Designing a minibinder for a bacterial CDGSH iron-binding domain

A phenylalanine stands out on one face of our target, an aromatic ring on a strand among serines and lysines, with a loop carrying cysteine and histidine nearby. The target is a bacterial protein containing an iron-binding zinc finger domain of the CDGSH type, and the binder is an 84-residue miniprotein. Every structure and binding effect described here comes from computation, not experiment.

The target: MAKIQVKDNGSLFISGDFEIVDAEGNTFQTKKVCSLCRCGFSANKPFCDGSHKGKFQDACRAQPSS

The starting binder: GRPIILDGRTLEVEIYYLGKPRVSVVANMIVRDGNREYPMFIFLYKDGDVEVDSESKYIERFYERLFRRNYRRLLRKFLEILNQ

A model of the two together, with the target as the first chain:
């Protein structure tokens, strides 16, 4: 099972069993973990490149459905 | 690529990039410390700061400090790998 951790002010960090697939079904090269861009500023999308540093503030928290 | 030895630990760099104006290196790697392995995604910033993404906040904090203390040595090792 894949686990995605939403880092404060940063990336979506993925561990476990996963693939990253583009809109045409092609698989990106990844290893045991990867960090995906959440801030939208990466020059290497979908992967995080550190562009969030000092420019992105978000402390996302899960909320119950009820 | 060739493993990096840092403070008695083996860093197996699997994927990395040369960074943009504010980032020197972005690397996906496995740190082996004794019988433990810690997959992580790291960022070496040009101002000397280090950020680590890992499954555990303890591992993130520990390796951020270790890599920040050894920033220039670690950066040199990464650049040596790129020039192979």
């Amino acid at each position: 099972m894949a686990k995605i951790q939403v880092k404060d002010n940063g990336s979506l960090f993925i561990s476990g069993d996963f693939e990253i697939v583009d809109a045409e079904g092609n698989t990106f090269q990844t290893k045991k973990v990867c960090s995906l861009c959440r801030c939208g500023f990466s020059a290497n999308k979908p992967f995080c490149d550190g562009s969030h540093k000092g420019k992105f503030q978000d402390a996302c928290r899960a909320q119950p459905s009820s | 690529g060739r493993p990096i030895i840092l403070d008695g630990r083996t860093l197996e760099v699997e994927i990395y990039y040369l960074g943009k104006p504010r980032v020197s290196v972005v690397a996906n790697m496995i740190v082996r410390d004794g019988n433990r392995e810690y997959p992580m995604f790291i960022f070496l910033y040009k101002d000397g700061d280090v950020e680590v993404d890992s499954e555990s906040k303890y591992i993130e904090r520990f390796y951020e400090r270790l890599f920040r203390r050894n920033y220039r040595r670690l950066l040199r090792k990464f650049l040596e790998i790129l020039n192979q």

The binder's third, fourth and fifth strands supply most of the starting interface. Mutations are always in the binder, and each design is built on and compared with the best design so far, initially the starting sequence.

The first design has proline in place of Lys20, a second-strand residue with no stable hold on the target. Predicted affinity is about the same. The proline rests against target Asp49, a contact that seems to count for little, and the mutation is not kept.

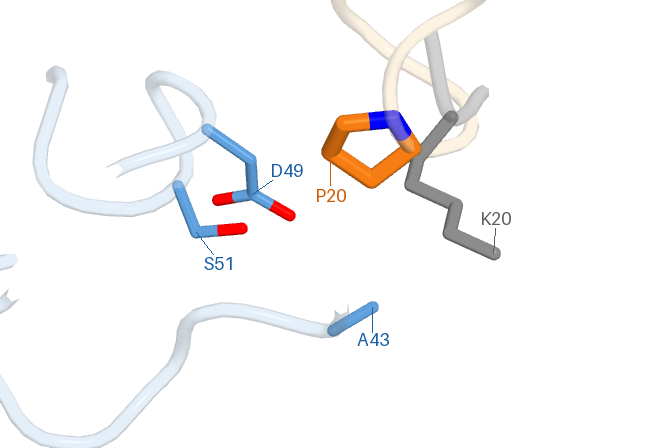
Proline in place of Lys20 near target Ala43, Asp49 and Ser51, with the old side chain gray, the new one orange and the target's residues blue. These views use one predicted model apiece and draw its polar contacts as dashes; the description keeps to bonds found in a majority of the models.

Next come prolines in place of Phe41 and Phe43 on the fourth strand, and tryptophan in place of the loop residue Glu55. Phe41 lies against target Cys34 and Ser35, Phe43 covers target Cys48, Asp49 and Gly50, and Glu55 touches target Ser15 while its backbone hydrogen-bonds to target Gln5. The result is a large predicted loss, with no reliable placement of the binder. Proline lacks a backbone NH for strand pairing, so two of them may disrupt the sheet, though the tryptophan could also contribute.

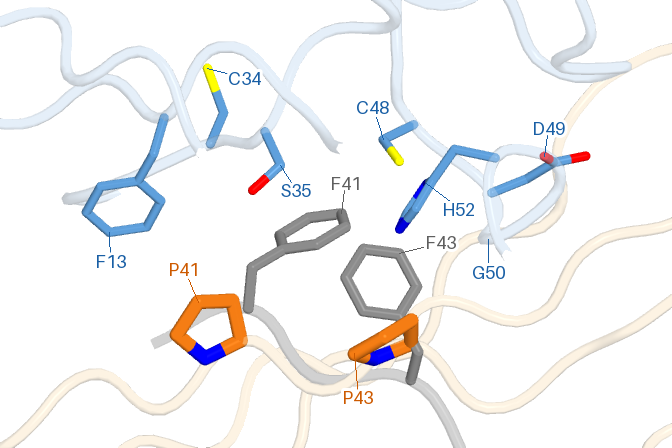
Prolines in place of Phe41 and Phe43, overlaid on the earlier pose near target Phe13, Cys34, Ser35 and Cys48 to Gly50.

On the second strand, tryptophan in place of Tyr17 enlarges a side chain that only grazes target Asn44. This is predicted to be harmless, though no help. The bigger ring still just brushes Asn44, apparently finding nothing more to cover, and tyrosine stays.

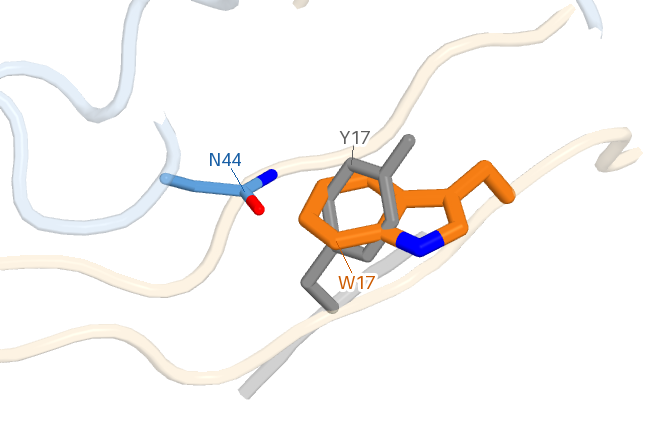
Tryptophan in place of Tyr17 beside target Asn44, with the old binder overlaid on the new pose.

Another design combines arginine in place of Lys20, methionine in place of Val26 and aspartate in place of Glu51. Lys20 has no regular partner, third-strand Val26 leans on target Asp49, and fifth-strand Glu51 hydrogen-bonds to target His52. Together they are predicted to diminish binding. The modelled pose is too uncertain to show which mutation is responsible.

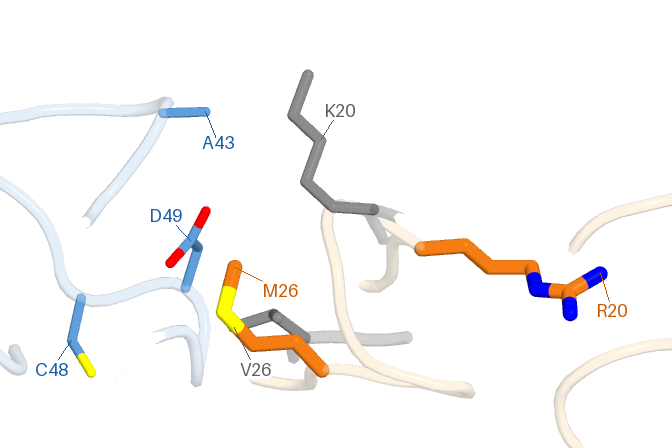
Methionine in place of Val26 and arginine in place of Lys20, near target Ala43, Cys48 and Asp49.

Serine in place of Lys20 puts a small polar group at that unengaged position. Predicted affinity hardly moves. The serine skims target Ser51, and new contacts elsewhere, including a salt bridge from binder Glu14 to target Lys31, bring no net benefit. Position 20 seems tolerant, and the design is set aside.

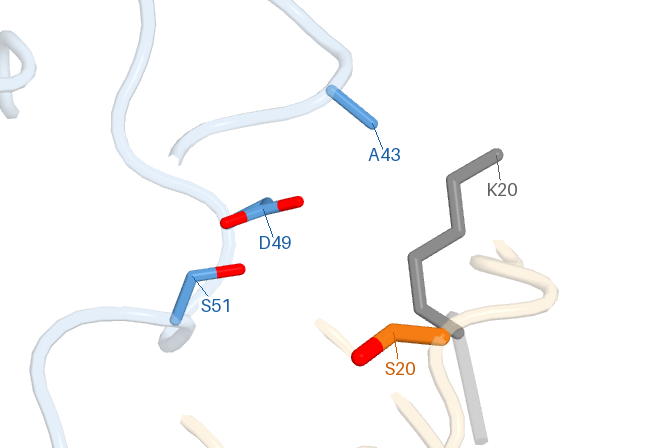
Serine in place of Lys20, near target Ala43, Asp49 and Ser51.

Leucine in place of Glu51 changes the side chain that both touches and hydrogen-bonds to target His52. The predicted effect is neutral. Leucine settles against target Lys53 instead, so either the hydrogen bond is worth little or the new packing offsets it. Glutamate is retained.

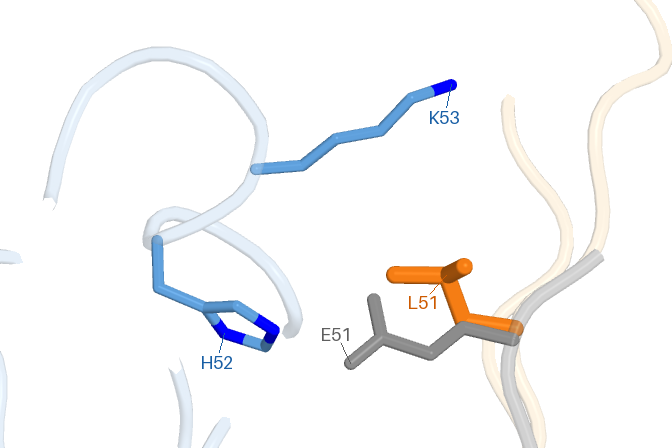
Leucine in place of Glu51, beside target His52 and Lys53.

Now lysine goes in place of Phe43 and glutamate in place of Tyr45. These fourth-strand rings lie along the target's loop, the first over Cys48 to Gly50 and the second against Gly50 and Lys53. Predicted affinity is lower. The new lysine hydrogen-bonds to the backbone of target Gly50 and the glutamate forms a salt bridge with target Lys53, but position 43 no longer covers Cys48 or Asp49. Exposed polar contacts compete with water and probably cannot replace broad aromatic packing.

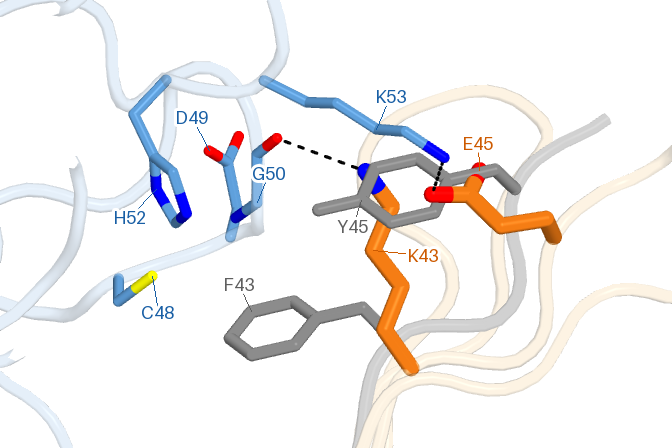
Lysine in place of Phe43 and glutamate in place of Tyr45, along target Cys48 to Gly50, His52 and Lys53.

The following design has leucine in place of Ile15, lysine in place of Phe41 and arginine in place of Phe43. Second-strand Ile15 makes no lasting contact, while the phenylalanines cover target Cys34, Ser35 and Cys48 to Gly50. This is predicted to be very harmful, and no dependable pose emerges. Two positive charges may be costly to bury near the target's lysines, although the three effects cannot be separated.

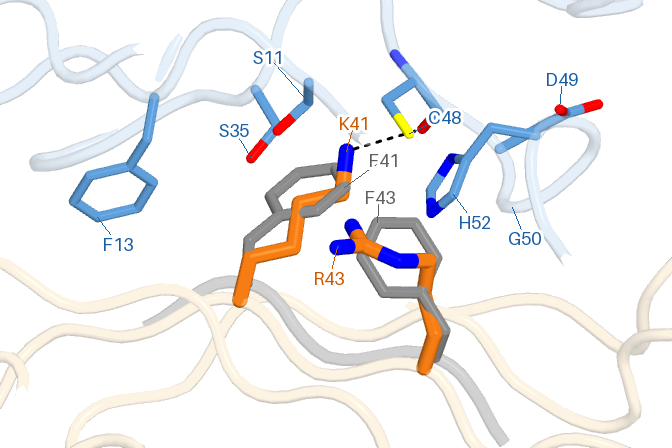
Arginine in place of Phe43 and lysine in place of Phe41, near target Phe13, Ser35 and Cys48 to Gly50.

On the fifth strand, isoleucine goes in place of Asp53, which hydrogen-bonds to target Ser11 and Ser35 and touches Phe13, the site's prominent ring. The mutation is predicted to diminish binding. Isoleucine lies against target Lys7 and Phe13 but cannot bond to either serine, suggesting that those hydroxyls need a polar partner.

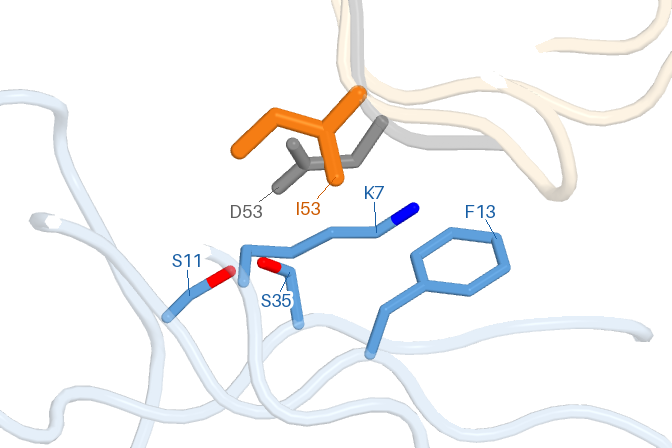
Isoleucine in place of Asp53, among target Lys7, Ser11, Phe13 and Ser35.

Leucine in place of Val23 is paired with phenylalanine in place of Tyr45. Third-strand Val23 touches target Gly50, and Tyr45 touches both Gly50 and Lys53. There is no appreciable predicted change, and neither is kept. Leucine loses the contact while phenylalanine preserves both of tyrosine's, so the ring at 45 probably matters more than its hydroxyl.

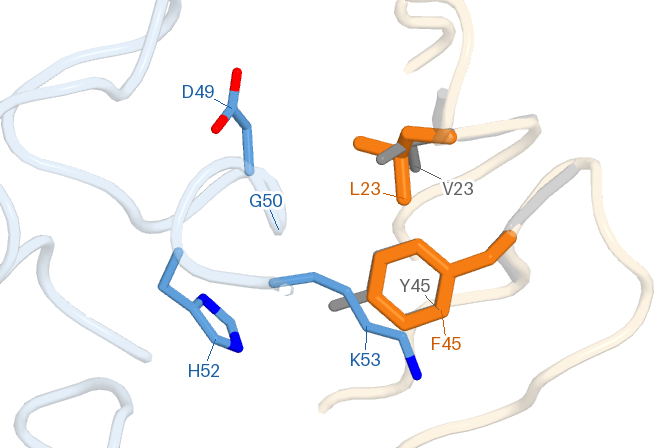
Phenylalanine in place of Tyr45 and leucine in place of Val23, near target Asp49, Gly50, His52 and Lys53.

Proline in place of the unengaged Lys20 returns, with tyrosine in place of Phe43 and glutamate in place of Asp53. Phe43 covers target Cys48 to Gly50, and Asp53 bonds to the two target serines beside Phe13. The trio gives a predicted gain and becomes the best design so far. Tyr43 keeps the packing and adds a hydrogen bond to target Ser35, Glu53 keeps both serine bonds, and Pro20 has no consistent contact. Since proline alone was neutral, the extra hydroxyl, the longer acid or both are the likelier cause.

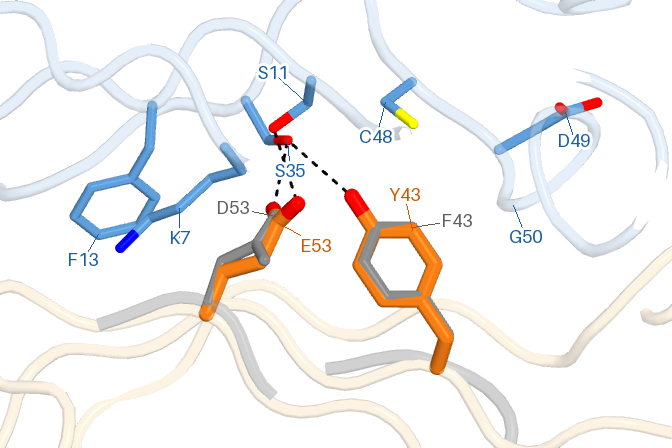
Tyrosine in place of Phe43 and glutamate in place of Asp53, near target Ser11, Phe13, Ser35 and Cys48 to Gly50.

Onto this go tryptophan in place of Tyr17, asparagine in place of Glu51 and glutamine in place of Glu60. Tyr17 now hydrogen-bonds to target Asn44, Glu51 bonds to target His52, and Glu60, on the first helix, forms a salt bridge with target Lys7. Predicted affinity is much lower. All three interactions vanish, leaving glancing contacts. Single mutations at 17 and 51 were tolerated in the starting binder, which casts suspicion on the salt bridge, but the losses may simply compound.

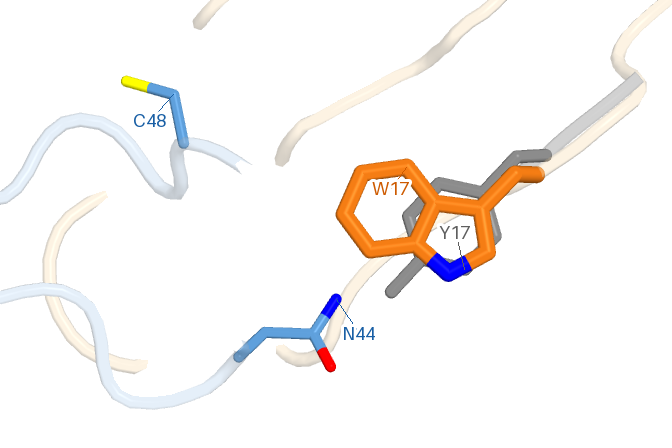
Tryptophan in place of Tyr17, near target Asn44 and Cys48.

Threonine in place of Phe41 shrinks the side chain lying on target Cys34 and Ser35. This is predicted to boost binding, making it the best design so far. Thr41 nestles against target Phe13 and Ser35 and hydrogen-bonds to the serine, which Tyr43 ceases to do, while binder Pro39 now reaches Phe13 too. A compact, strand-favoring residue with a hydroxyl seems to fit beside the target's ring better than a second ring does.

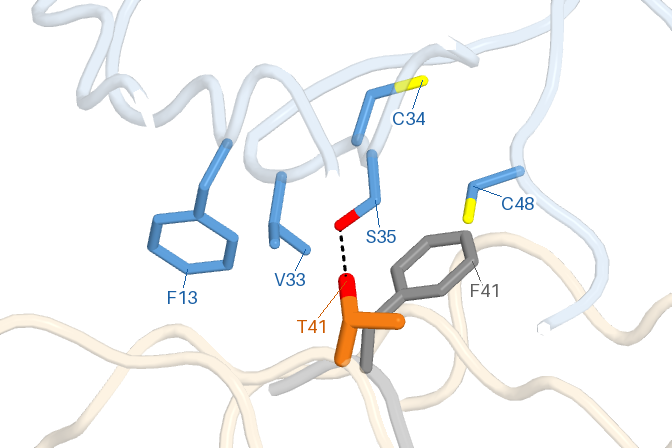
Threonine in place of Phe41, near target Phe13, Val33, Cys34, Ser35 and Cys48.

Histidine in place of Val23 comes next, at a position now only skimming target Asp49, Gly50 and Ser51. Predicted binding is essentially unchanged, so valine stays. Histidine touches target Gly50 and Ser51 and hydrogen-bonds to the glycine's backbone, but binder Ile30 loses target Lys32. The changes may cancel, or this edge may matter little.

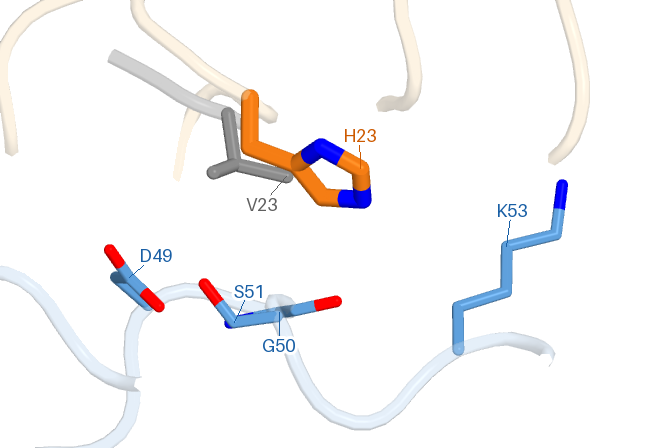
Histidine in place of Val23, beside target Asp49, Gly50, Ser51 and Lys53.

Valines then go in place of Tyr16 and Tyr45. Second-strand Tyr16 rests on target Lys31 and Lys32, while Tyr45 touches target Gly50 and Lys53 and now bonds to the glycine's backbone. The pair brings a predicted loss. Val16 merely brushes target Asn44 and Phe47, and Val45 reaches only Lys53. Uncovering Gly50 is a plausible cause, since glycine leaves the backbone open for a flat ring to lie on, but neither mutation is tested alone.

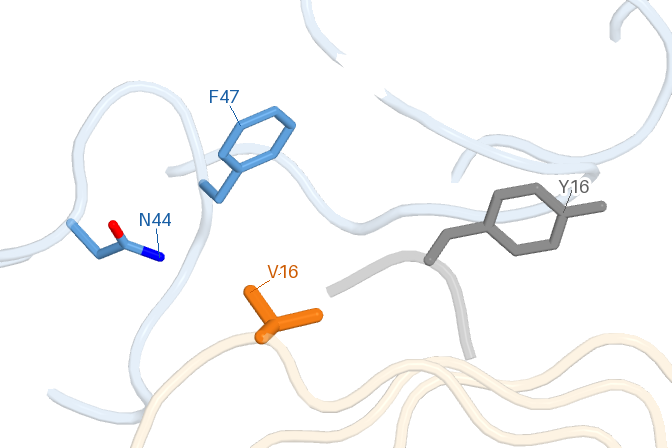
Valine in place of Tyr16 near target Asn44 and Phe47, with the old binder overlaid on the new pose.

Isoleucine in place of Glu53 alters a residue that touches target Lys7 and Phe13 and hydrogen-bonds to Ser35 and to both the side chain and backbone of Ser11. It is predicted to be harmful. The packing on Lys7 and Phe13 survives, but the hydrogen bonds go, and binder Thr41 loses Phe13. Isoleucine has now fared worse than both acids here, pointing again to the serine bonds.

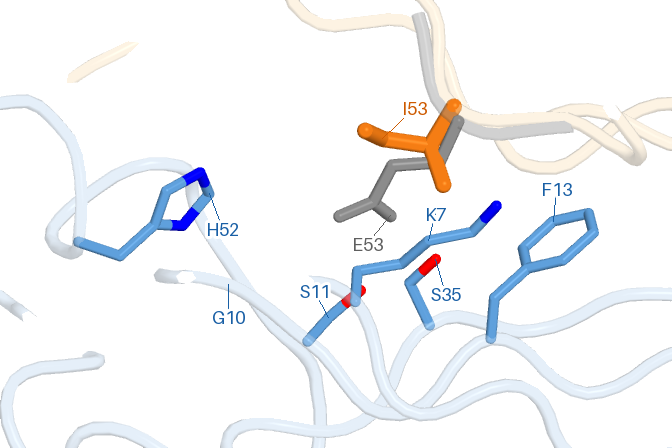
Isoleucine in place of Glu53, among target Lys7, Ser11, Phe13, Ser35 and His52.

Back on the second strand, alanine goes in place of Tyr16, which lies on target Lys31 and Lys32, and tyrosine in place of Leu18, which has no regular contact. Predicted affinity is higher, and this becomes the best design so far. Neither new residue holds the target, so the explanation is indirect at best. Binder Glu14 now lies against both lysines and bonds to the backbone of Lys32. Removing the ring at 16 may make room for it, though Tyr18 could also play a part.

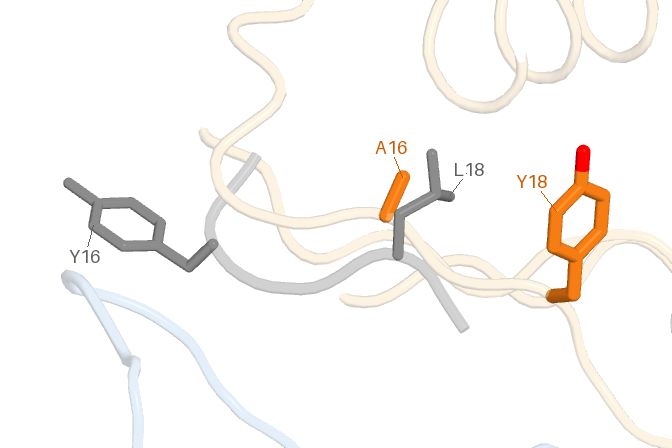
Alanine in place of Tyr16 and tyrosine in place of Leu18, with the old binder overlaid on the new pose and no target residue close enough to draw.

Leucine in place of Glu14 is combined with methionine in place of Ser54. Second-strand Glu14 lies along target Lys31 to Val33 and hydrogen-bonds to the backbone of Lys32 and Val33, while Ser54, in a loop, bonds through its own backbone to target Lys7. The outcome is a predicted loss. Met54 keeps its bond, but Leu14 makes neither of glutamate's, and binder Arg32 ends up close to the like-charged target Lys32. Position 14 is therefore the likelier source, though it is not isolated.

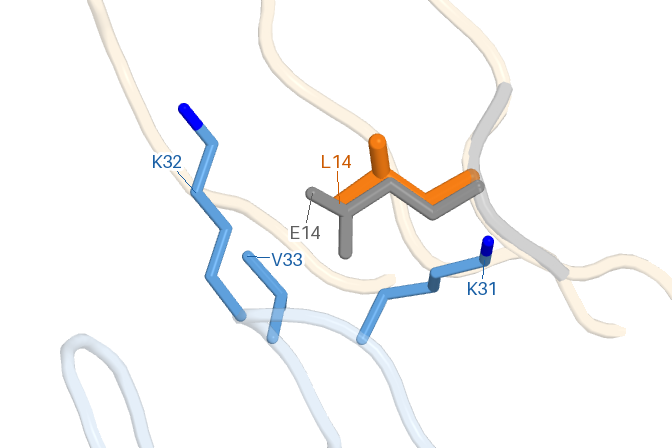
Leucine in place of Glu14, beside target Lys31, Lys32 and Val33.

The best design overall carries Ala16, Tyr18, Pro20, Thr41, Tyr43 and Glu53. Its predicted affinity is much higher than that of the starting binder, and its interface is modelled with confidence.

Its sequence: GRPIILDGRTLEVEIAYYGPPRVSVVANMIVRDGNREYPMTIYLYKDGDVEVESESKYIERFYERLFRRNYRRLLRKFLEILNQ

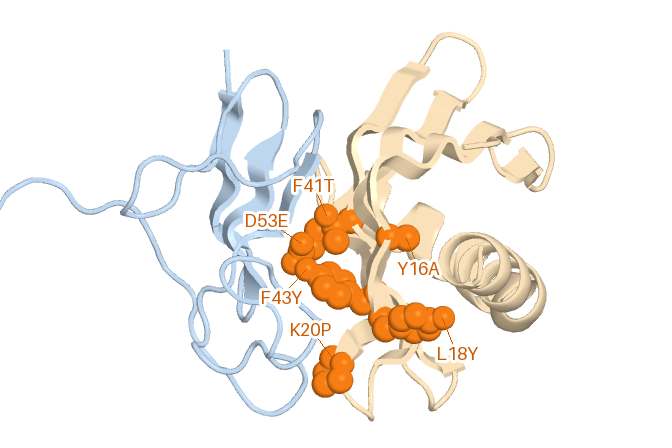
The final complex, with the target pale blue, the binder pale orange and side chains that differ from the start as orange spheres.

The predictions favor polar partners for the serines around target Phe13. The clearest evidence is for an acid at binder position 53, bonding to target Ser11 and Ser35, and a small threonine at 41, touching Phe13 and bonding to Ser35. Along the target's Cys48 to Lys53 loop, they favor aromatic rings at binder positions 43 and 45. With less certainty, they favor keeping binder Glu14 against the backbone of target Lys32 and Val33, perhaps helped by a small residue at 16, and binder Glu60 paired with target Lys7.

Binder positions 20, 23 and 51 look more forgiving. What the predictions discourage is isoleucine at 53 and, judging from combined mutations, prolines or positive charges at 41 and 43, trading the two rings for charged side chains, and stripping several polar contacts at once.